User: The target is an (S)-ureidoglycine aminohydrolase cupin domain-containing protein from Alphaproteobacteria.

Target sequence: MNLPVLADHGMTVVEGSGEVRHQTLSVNKELGIERGVWEAAEGVVEDTEADELAVIISGDATIKFLDGSGDPLELRPGTFLILREGSRTRWTVRKRLRKVYQTPWSGA

Starting nanobody binder, numbered sequentially like the target: EVQLVESGGGVVQPGGSLRLSCAASGFDPSKSHMYWYRQAAGIERELIASIYTDGTTHYVDSVKGRFTISRDNSENTMYLQMNSLRAEDTGLYYCAAYDKKGYGYGSNRLYWGQGTLVTVSS

Folding the sequences together gives this model.
Amino acid sequence: MNLPVLADHGMTVVEGSGEVRHQTLSVNKELGIERGVWEAAEGVVEDTEADELAVIISGDATIKFLDGSGDPLELRPGTFLILREGSRTRWTVRKRLRKVYQTPWSGA
Amino acid sequence: EVQLVESGGGVVQPGGSLRLSCAASGFDPSKSHMYWYRQAAGIERELIASIYTDGTTHYVDSVKGRFTISRDNSENTMYLQMNSLRAEDTGLYYCAAYDKKGYGYGSNRLYWGQGTLVTVSS
């Protein structure tokens, strides 16, 4: 699955290109949820998280919770990941990381 | 336009106290997660305290028990009360705010102030 580049993603690029690709797969407006695919190139980025459930599809990375809300987590294919709204995170991507996610959707 | 302006920095002796302020404008701070960071010379910027929209807080171990983050939404101001200051607390202190710009994955931004200098010296 080839994903379009998300040129304006708002993350802080610490190392590497900071390239992110993204595709929304579904939106359920009645439940207020979005499902999609996110992909990050090798490097280091920092982000503020939404309330999110994700599964790692491919790649190799470590997520660190900069606000101290949790221990670092190694990310491999099949890893389940729960992210809490407002957590500041650092993603160290060693092999291009792809995840499928579900997160709250707030549309127009 | 989102603006964050820190104030209250200065020179203080070890063991002393200082209260920093972050005046926010251009967004509703009650709907924003807000953060204090610090940066010592030659070191990357470090997150030290968080206050979330529900009022809960979190601190890194190096400041836990000594620093208190708080927010006065009626004044659009966040504070950092710093007690029992140590030489290693010296640095430039930044406030930051997470602003949801609305629609779409990846549309949210973290905004930064310009910083206020804290020097802890004997």

Model: All structures and effects here come from a prediction model, with no binding measured.

User: The binder's Tyr105 rests against target His22, Trp38 and Tyr101. Judge the Tyr105→Leu mutant: does binding drop?

Model: No, predicted binding holds about steady, and the starting design remains the baseline. Leu105 makes no lasting contact, while binder Thr56 gains one with target Arg84. The ring's contacts appear dispensable in this setting.

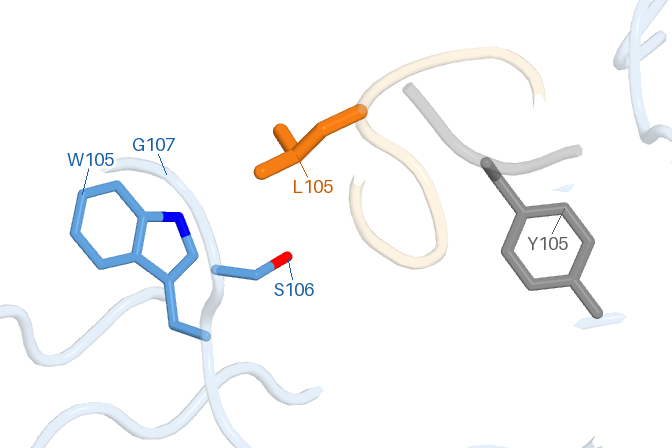
Tyr105→Leu, with the old binder overlaid on the new pose, shows the old side chain in gray, the new in orange, and target Trp105, Ser106 and Gly107 in blue. Dashes in these pictures mark polar contacts in a single prediction; the text goes by what most predictions agree on, which may be fewer bonds.

User: Binder Tyr35 hydrogen-bonds to the target's Gly86 backbone and leans on its Arg88. Binder Arg109 pairs with target Asp8 and touches Gly10, while binder Leu110 grazes target Thr48 and Arg88. Do Tyr35→Gln, Arg109→Lys and Leu110→Gln reduce the hold?

Model: Yes, the predicted hold is greatly reduced. The model cannot place this mutant reliably, so there are no new contacts to read and no single swap to blame.

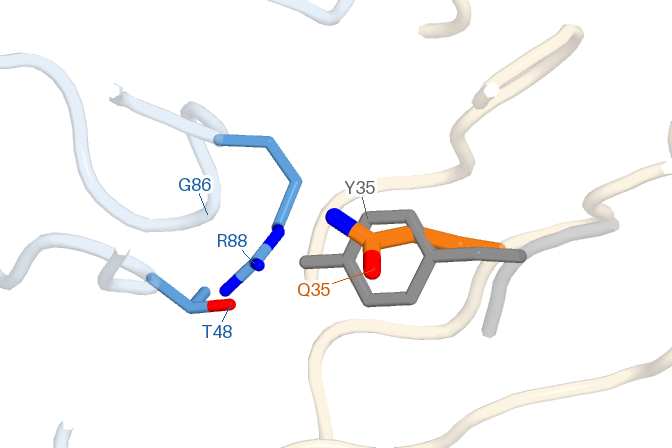
Tyr35→Gln is shown with target Thr48, Gly86 and Arg88.

User: Binder Tyr98, in CDR3, lies against target Thr48. Would Tyr98→Trp be preferred over the baseline?

Model: Yes, it is predicted to bind better and becomes the baseline. Trp98 keeps target Thr48 and also reaches Glu85, probably because its larger ring covers more surface.

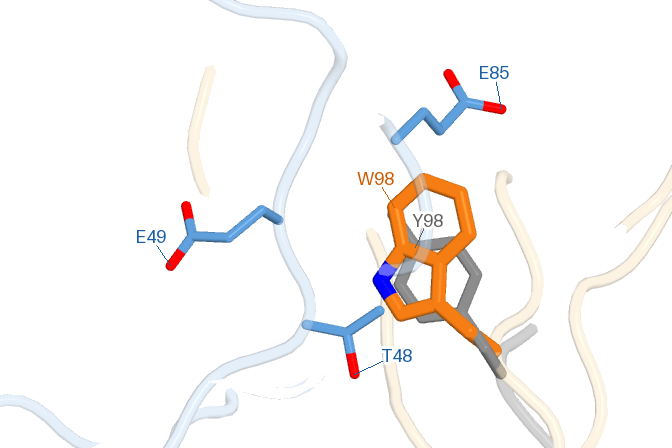
Tyr98→Trp is shown with target Thr48, Glu49 and Glu85.

User: Binder Tyr35 engages target Gly86 and Arg88, and binder Lys100 forms a salt bridge with target Glu85. In CDR2, Tyr52 hydrogen-bonds to target Asp67 and touches Arg84 and Gly86. Judge Tyr35→Phe, Tyr52→His and Lys100→Ser together: does binding drop?

Model: Yes, predicted binding drops sharply, and no dependable pose emerges. Removing two hydrogen-bonding hydroxyls and a charge may cost too much polar contact, though their shares cannot be separated.

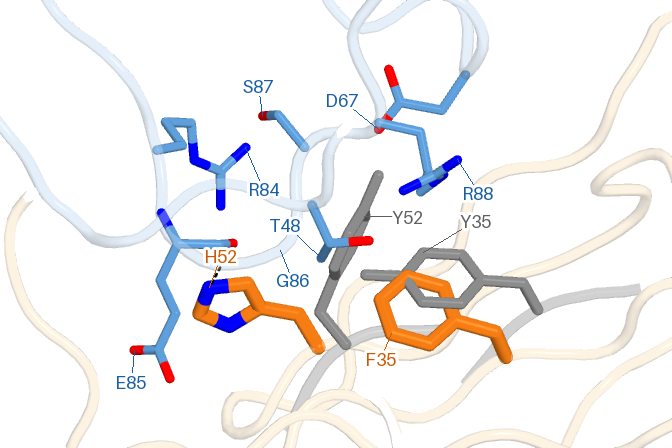
Tyr52→His and Tyr35→Phe appear among target residues including Asp67, Gly86 and Arg88.

User: Binder Leu110 sits against target Arg88 in the baseline. Does Leu110→Arg weaken the hold?

Model: Yes, the modelled hold is far weaker, and the binder's placement becomes uncertain. A plausible reason is that a long, positive side chain fits poorly beside the target's own arginine.

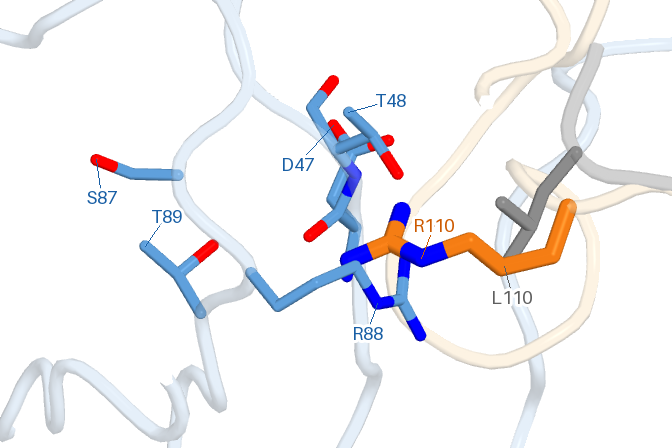
Leu110→Arg is overlaid on the earlier pose, near target Asp47, Thr48 and Arg88.

User: Binder His58, in CDR2, touches target Ser69. Would His58→Phe be preferred over the baseline?

Model: No, neither is predicted to bind better, so His58 stays. Phe58 contacts target Asp67, Ser69 and Arg84, and some CDR3 contacts rearrange, but the wider coverage brings no evident gain.

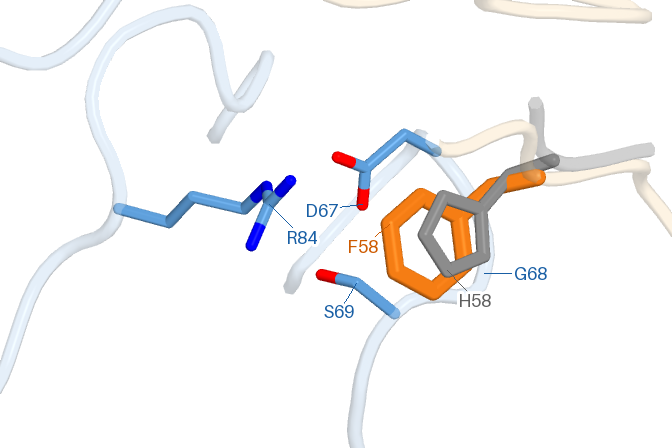
His58→Phe is shown with target Asp67, Gly68, Ser69 and Arg84.

User: Binder Trp98 covers target Thr48 and Glu85, and the backbone of binder Gly102 hydrogen-bonds to target Ser106. Judge Trp98→Tyr with Gly102→Tyr: does binding drop?

Model: Yes, it drops in the prediction. Tyr98 keeps only target Thr48, Tyr102 merely brushes target Ser106, and binder Tyr103 loses its packing against target Trp105 and Gly107. The earlier single swap at 98 suggests that giving up tryptophan explains at least part of this.

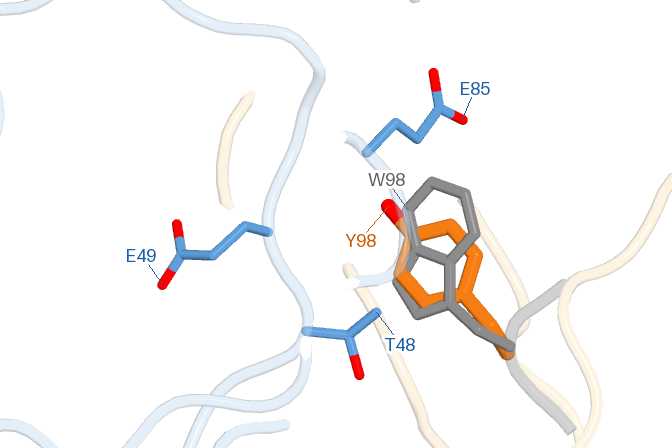
Trp98→Tyr is shown with target Thr48, Glu49 and Glu85.

User: Binder Tyr103 lies against target Trp105 and Gly107, hydrogen-bonding to the latter's backbone. Does Tyr103→His reduce the hold?

Model: No, the computed hold is essentially unaffected, and the baseline stands. His103 keeps only the packing against target Gly107, while binder Tyr52, Asp54 and Thr56 let go of target Arg84. Those lost contacts seem to matter little here.

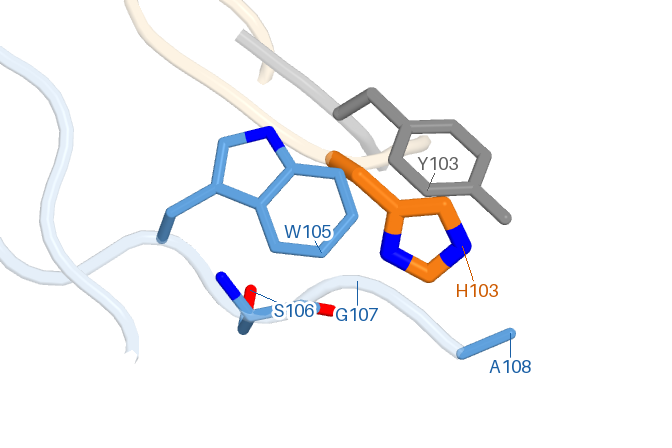
Tyr103→His appears beside target Trp105 through Ala108.

User: Binder Lys100 pairs with target Glu85, and binder Leu110 meets target Arg88. Would a mutant with Lys100→Tyr and Leu110→His be preferred?

Model: No, the baseline is predicted to bind far better. His110 keeps target Arg88 and adds a hydrogen bond to Thr48, but Tyr100 finds no stable partner, and binder Arg109 loses contacts with the target's Asp8 backbone and Gly10. Either the missing salt bridge or a disturbance around position 110 could be responsible.

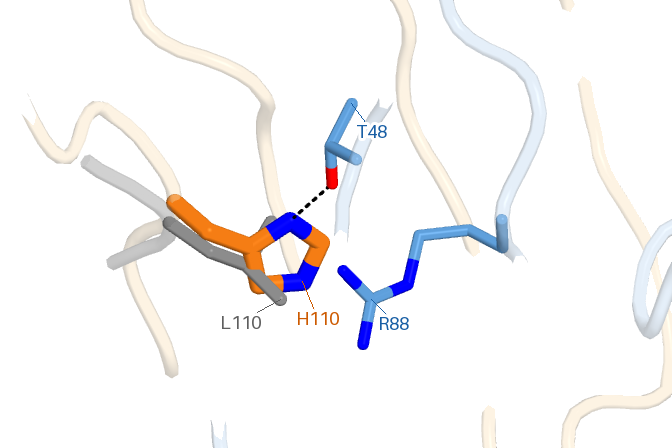
Leu110→His is shown with target Thr48 and Arg88.

User: Binder Tyr52 bonds to target Asp67, binder Gly102 to target Ser106, and binder Tyr103 to target Gly107. Judge Tyr52→His, Gly102→Lys and Tyr103→Asp together: does binding drop?

Model: Yes, predicted binding drops, and the pose shifts. His52 bonds to the target's Glu85 backbone instead, Lys102 and Asp103 make no lasting contact, and binder Tyr105 leaves its aromatic patch. New hydrogen bonds from binder Ser107 and Asn108 apparently fail to compensate.

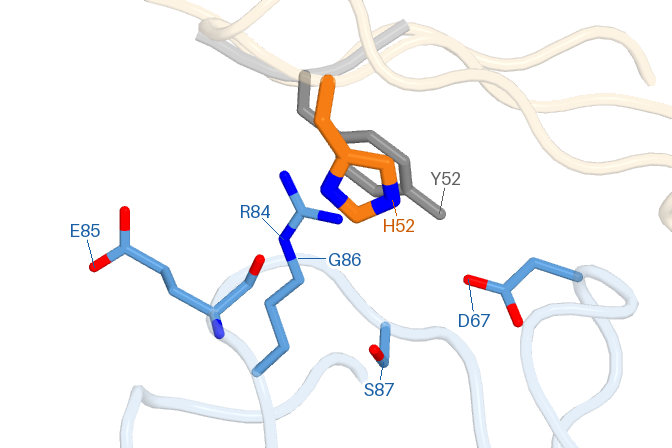
Tyr52→His appears beside target Asp67 and Arg84 through Ser87.

User: Binder Tyr35, in CDR1, bonds to the target's Gly86 backbone and rests on its Arg88. Does Tyr35→Asn alone loosen the hold?

Model: Yes, the expected hold is much looser, with no trustworthy pose. Asparagine can form hydrogen bonds, but it is probably too short to reach that backbone, and it has no ring to lay against the arginine.

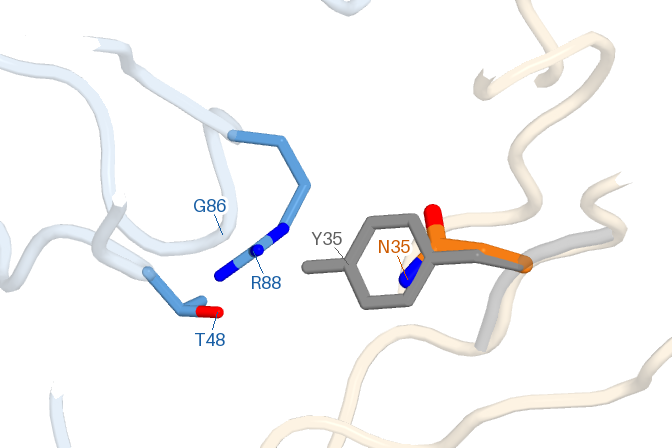
Tyr35→Asn is overlaid on the earlier pose, near target Thr48, Gly86 and Arg88.

User: Binder Ser50 grazes target Asp67, binder Gly104 skims target Glu34, Trp105 and Ser106, and binder Leu110 meets target Arg88. Would Ser50→His, Gly104→Ser and Leu110→His together be preferred?

Model: No, the baseline binds far better in the model. His50 touches target Gly86, Ser104 has no steady partner, and His110 again bonds to target Thr48. Binder Tyr52 loses target Asp67 and Gly86, and binder Leu47 loses target Leu66. His50 may crowd its neighbours, though the other swaps could also contribute.

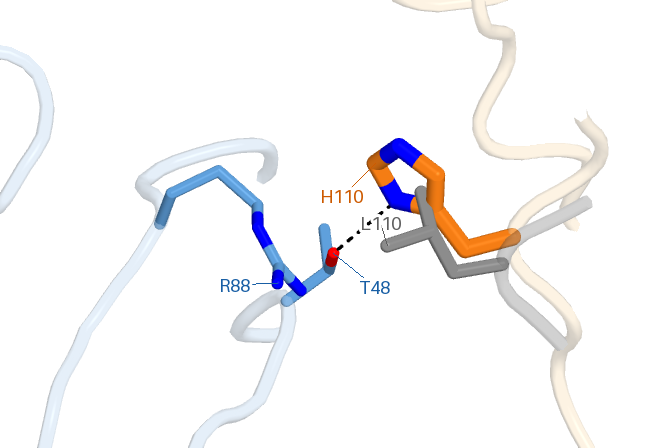
Leu110→His appears beside target Thr48 and Arg88.

User: Binder Tyr52 engages target Asp67, Arg84 and Gly86, binder His58 touches target Ser69, and binder Asn108 has no regular contact. Judge Tyr52→Phe, His58→Ala and Asn108→Gly together: does binding drop?

Model: No, predicted binding climbs, and all three swaps enter the baseline. Phe52 keeps only target Gly86, while Ala58 and Gly108 brush target Asp67 and Gly10, respectively. Binder Gly104 gains a backbone hydrogen bond to target Ser106 and binder Arg109 reaches target His9, but polar links to target Arg84 disappear. Glycine may help CDR3 settle, although the contacts do not clearly explain the gain.

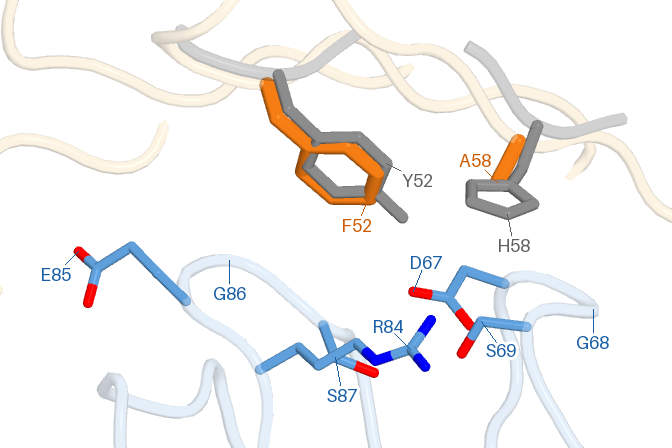
Tyr52→Phe and His58→Ala appear among target residues including Asp67, Ser69, Arg84 and Gly86.

User: Binder His33 bonds to target Glu85 and touches Gly86, binder Trp98 covers target Thr48, and binder Tyr105 meets target His22, Trp38 and Tyr101. Do His33→Asn, Trp98→Val and Tyr105→His reduce the hold?

Model: Yes, the predicted hold is reduced, and the binder shifts. Asn33 loses target Glu85, Val98 keeps target Thr48, and His105 loses target His22. Binder Arg109 also gives up contacts with target Asp8. Together, the smaller side chains may fill the interface less well.

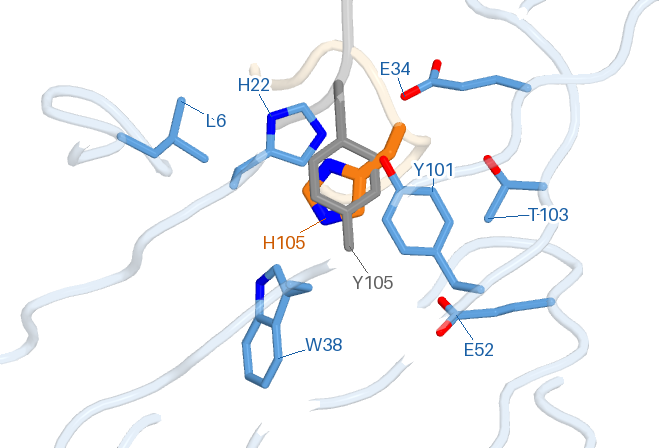
Tyr105→His appears among target residues including His22, Trp38 and Tyr101.

User: Binder Phe52 rests on target Gly86, binder Trp98 on target Thr48, and binder Tyr103 along target Trp105 through Ala108. Would Phe52→Asp, Trp98→Asn and Tyr103→Gln together be preferred?

Model: No, the baseline is expected to bind far better, and the mutant has no convincing placement. Trading three aromatic rings for smaller polar groups probably removes too much packing surface.

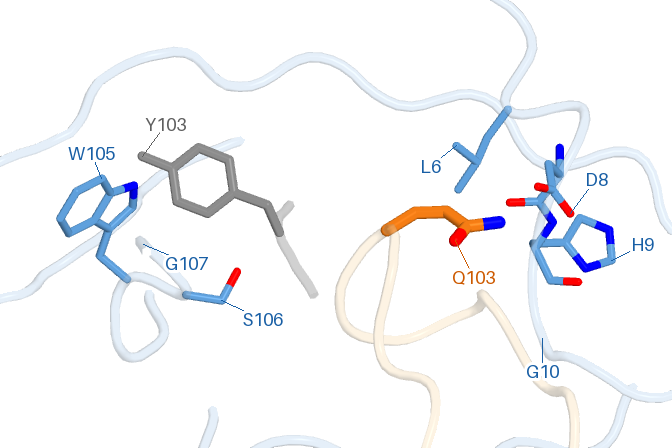
Tyr103→Gln is overlaid on the earlier pose, with target residues including Trp105, Ser106 and Gly107.

User: Binder Phe52 still touches target Gly86, and binder Tyr103 the target's tail from Trp105 to Ala108. Judge Phe52→Tyr with Tyr103→His: does binding drop?

Model: No, computed binding climbs, making this mutant the baseline. Tyr52 regains its hydrogen bond to target Asp67 and its contact with Arg84, to which binder Thr56 also bonds. His103 touches only target Gly107. Since Tyr103→His alone is neutral in an earlier baseline, the restored hydroxyl is the likelier contributor, but it is not isolated here.

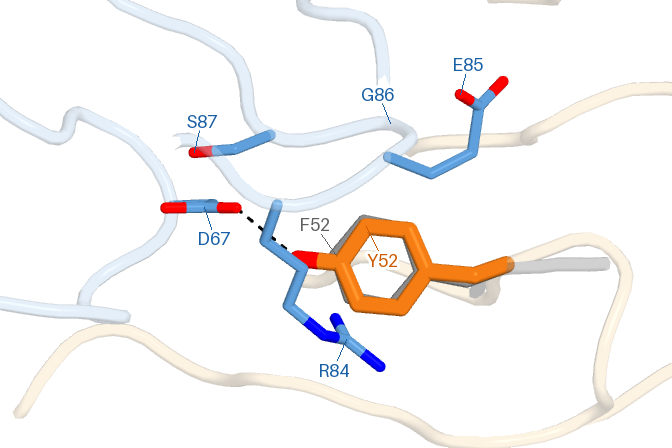
Phe52→Tyr appears beside target Asp67 and Arg84 through Ser87.

User: Binder Ser50 and Tyr59 both graze target Asp67, to which binder Tyr52 bonds, and Tyr59 also skims target Gly68. Do Ser50→Leu, Tyr52→Phe and Tyr59→Phe weaken the hold?

Model: Yes, the predicted hold is much weaker. Leu50 presses against target Asp67, Phe52 cannot bond to it, and Phe59 only brushes it. Binder Gly104 and Tyr105 also lose their backbone bonds to target Ser106, though Tyr105 finds other partners. Surrounding a carboxylate with nonpolar groups may be the main cost.

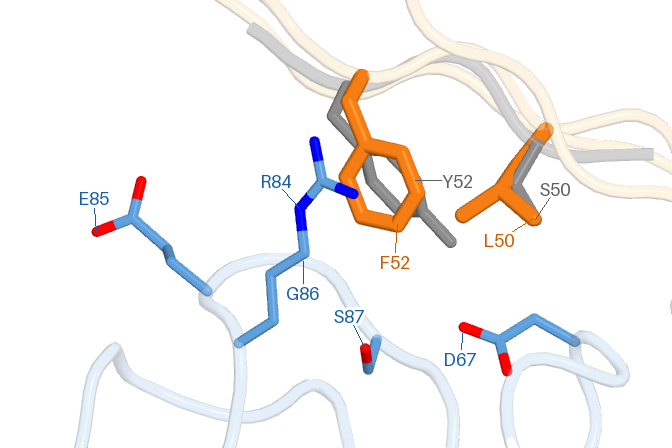
Tyr52→Phe and Ser50→Leu appear beside target Asp67 and Arg84 through Ser87.

User: Binder Tyr105 contacts target Leu6, His22, Trp38 and Tyr101, and its backbone bonds to Ser106. Binder Leu110 lightly touches target Arg88. Would Tyr105→Asn with Leu110→Phe be preferred?

Model: No, the baseline is predicted to bind far better. Asn105 touches target His22 and bonds to Glu34 and Tyr101, while Phe110 lies against target Arg88. Binder Gly104 loses its bond to target Ser106. Position 105 tolerates leucine earlier, and every mutant replacing Leu110 fares badly, so Phe110 is suspect, though unproven.

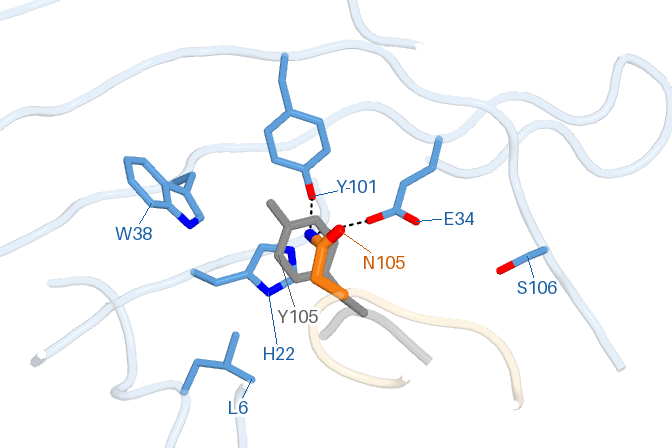
Tyr105→Asn appears among target residues including His22, Glu34, Trp38 and Tyr101.

User: Which design is best overall?

Model: The current baseline, predicted to bind far better than the start, carries His58→Ala, Tyr98→Trp, Tyr103→His and Asn108→Gly: EVQLVESGGGVVQPGGSLRLSCAASGFDPSKSHMYWYRQAAGIERELIASIYTDGTTAYVDSVKGRFTISRDNSENTMYLQMNSLRAEDTGLYYCAAWDKKGHGYGSGRLYWGQGTLVTVSS

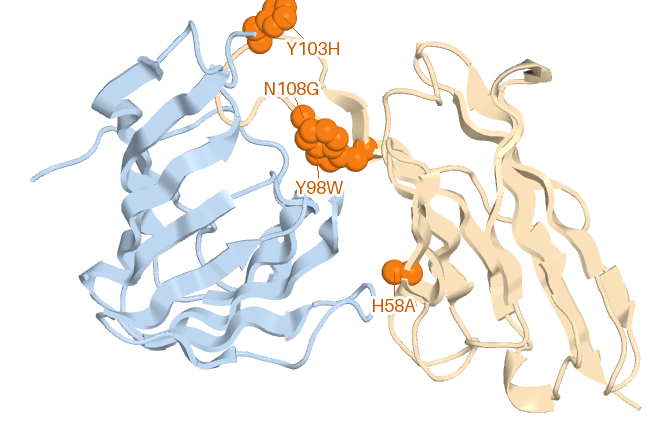
The whole final complex shows the target in pale blue and the binder in pale orange, with side chains that differ from the start as orange spheres.

User: What does this target want from a binder?

Model: The predictions favor aromatic side chains, several also forming hydrogen bonds, around the target's Arg84 to Arg88 stretch. Single swaps support binder Tyr35 against target Gly86 and Arg88, binder Trp98 over target Thr48, and the nonpolar binder Leu110 beside target Arg88. Combined swaps suggest keeping binder Tyr52 for target Asp67 and binder His33 for target Glu85.

The modelled interface also uses the binder's framework, which no swap tests: Tyr37 and Leu47 meet target Arg88, and Glu44 pairs with target Arg90. In CDR3, Arg109 supplies a positive charge for target Asp8, and the backbones of Gly104 and Tyr105 bond to target Ser106. Binder positions 58, 103 and 105 tolerate some change.

The predictions disfavor shortening binder Tyr35, replacing Leu110 or stripping several rings at once. Bulk at binder positions 50 and 102 also looks risky, though it appears only alongside other swaps.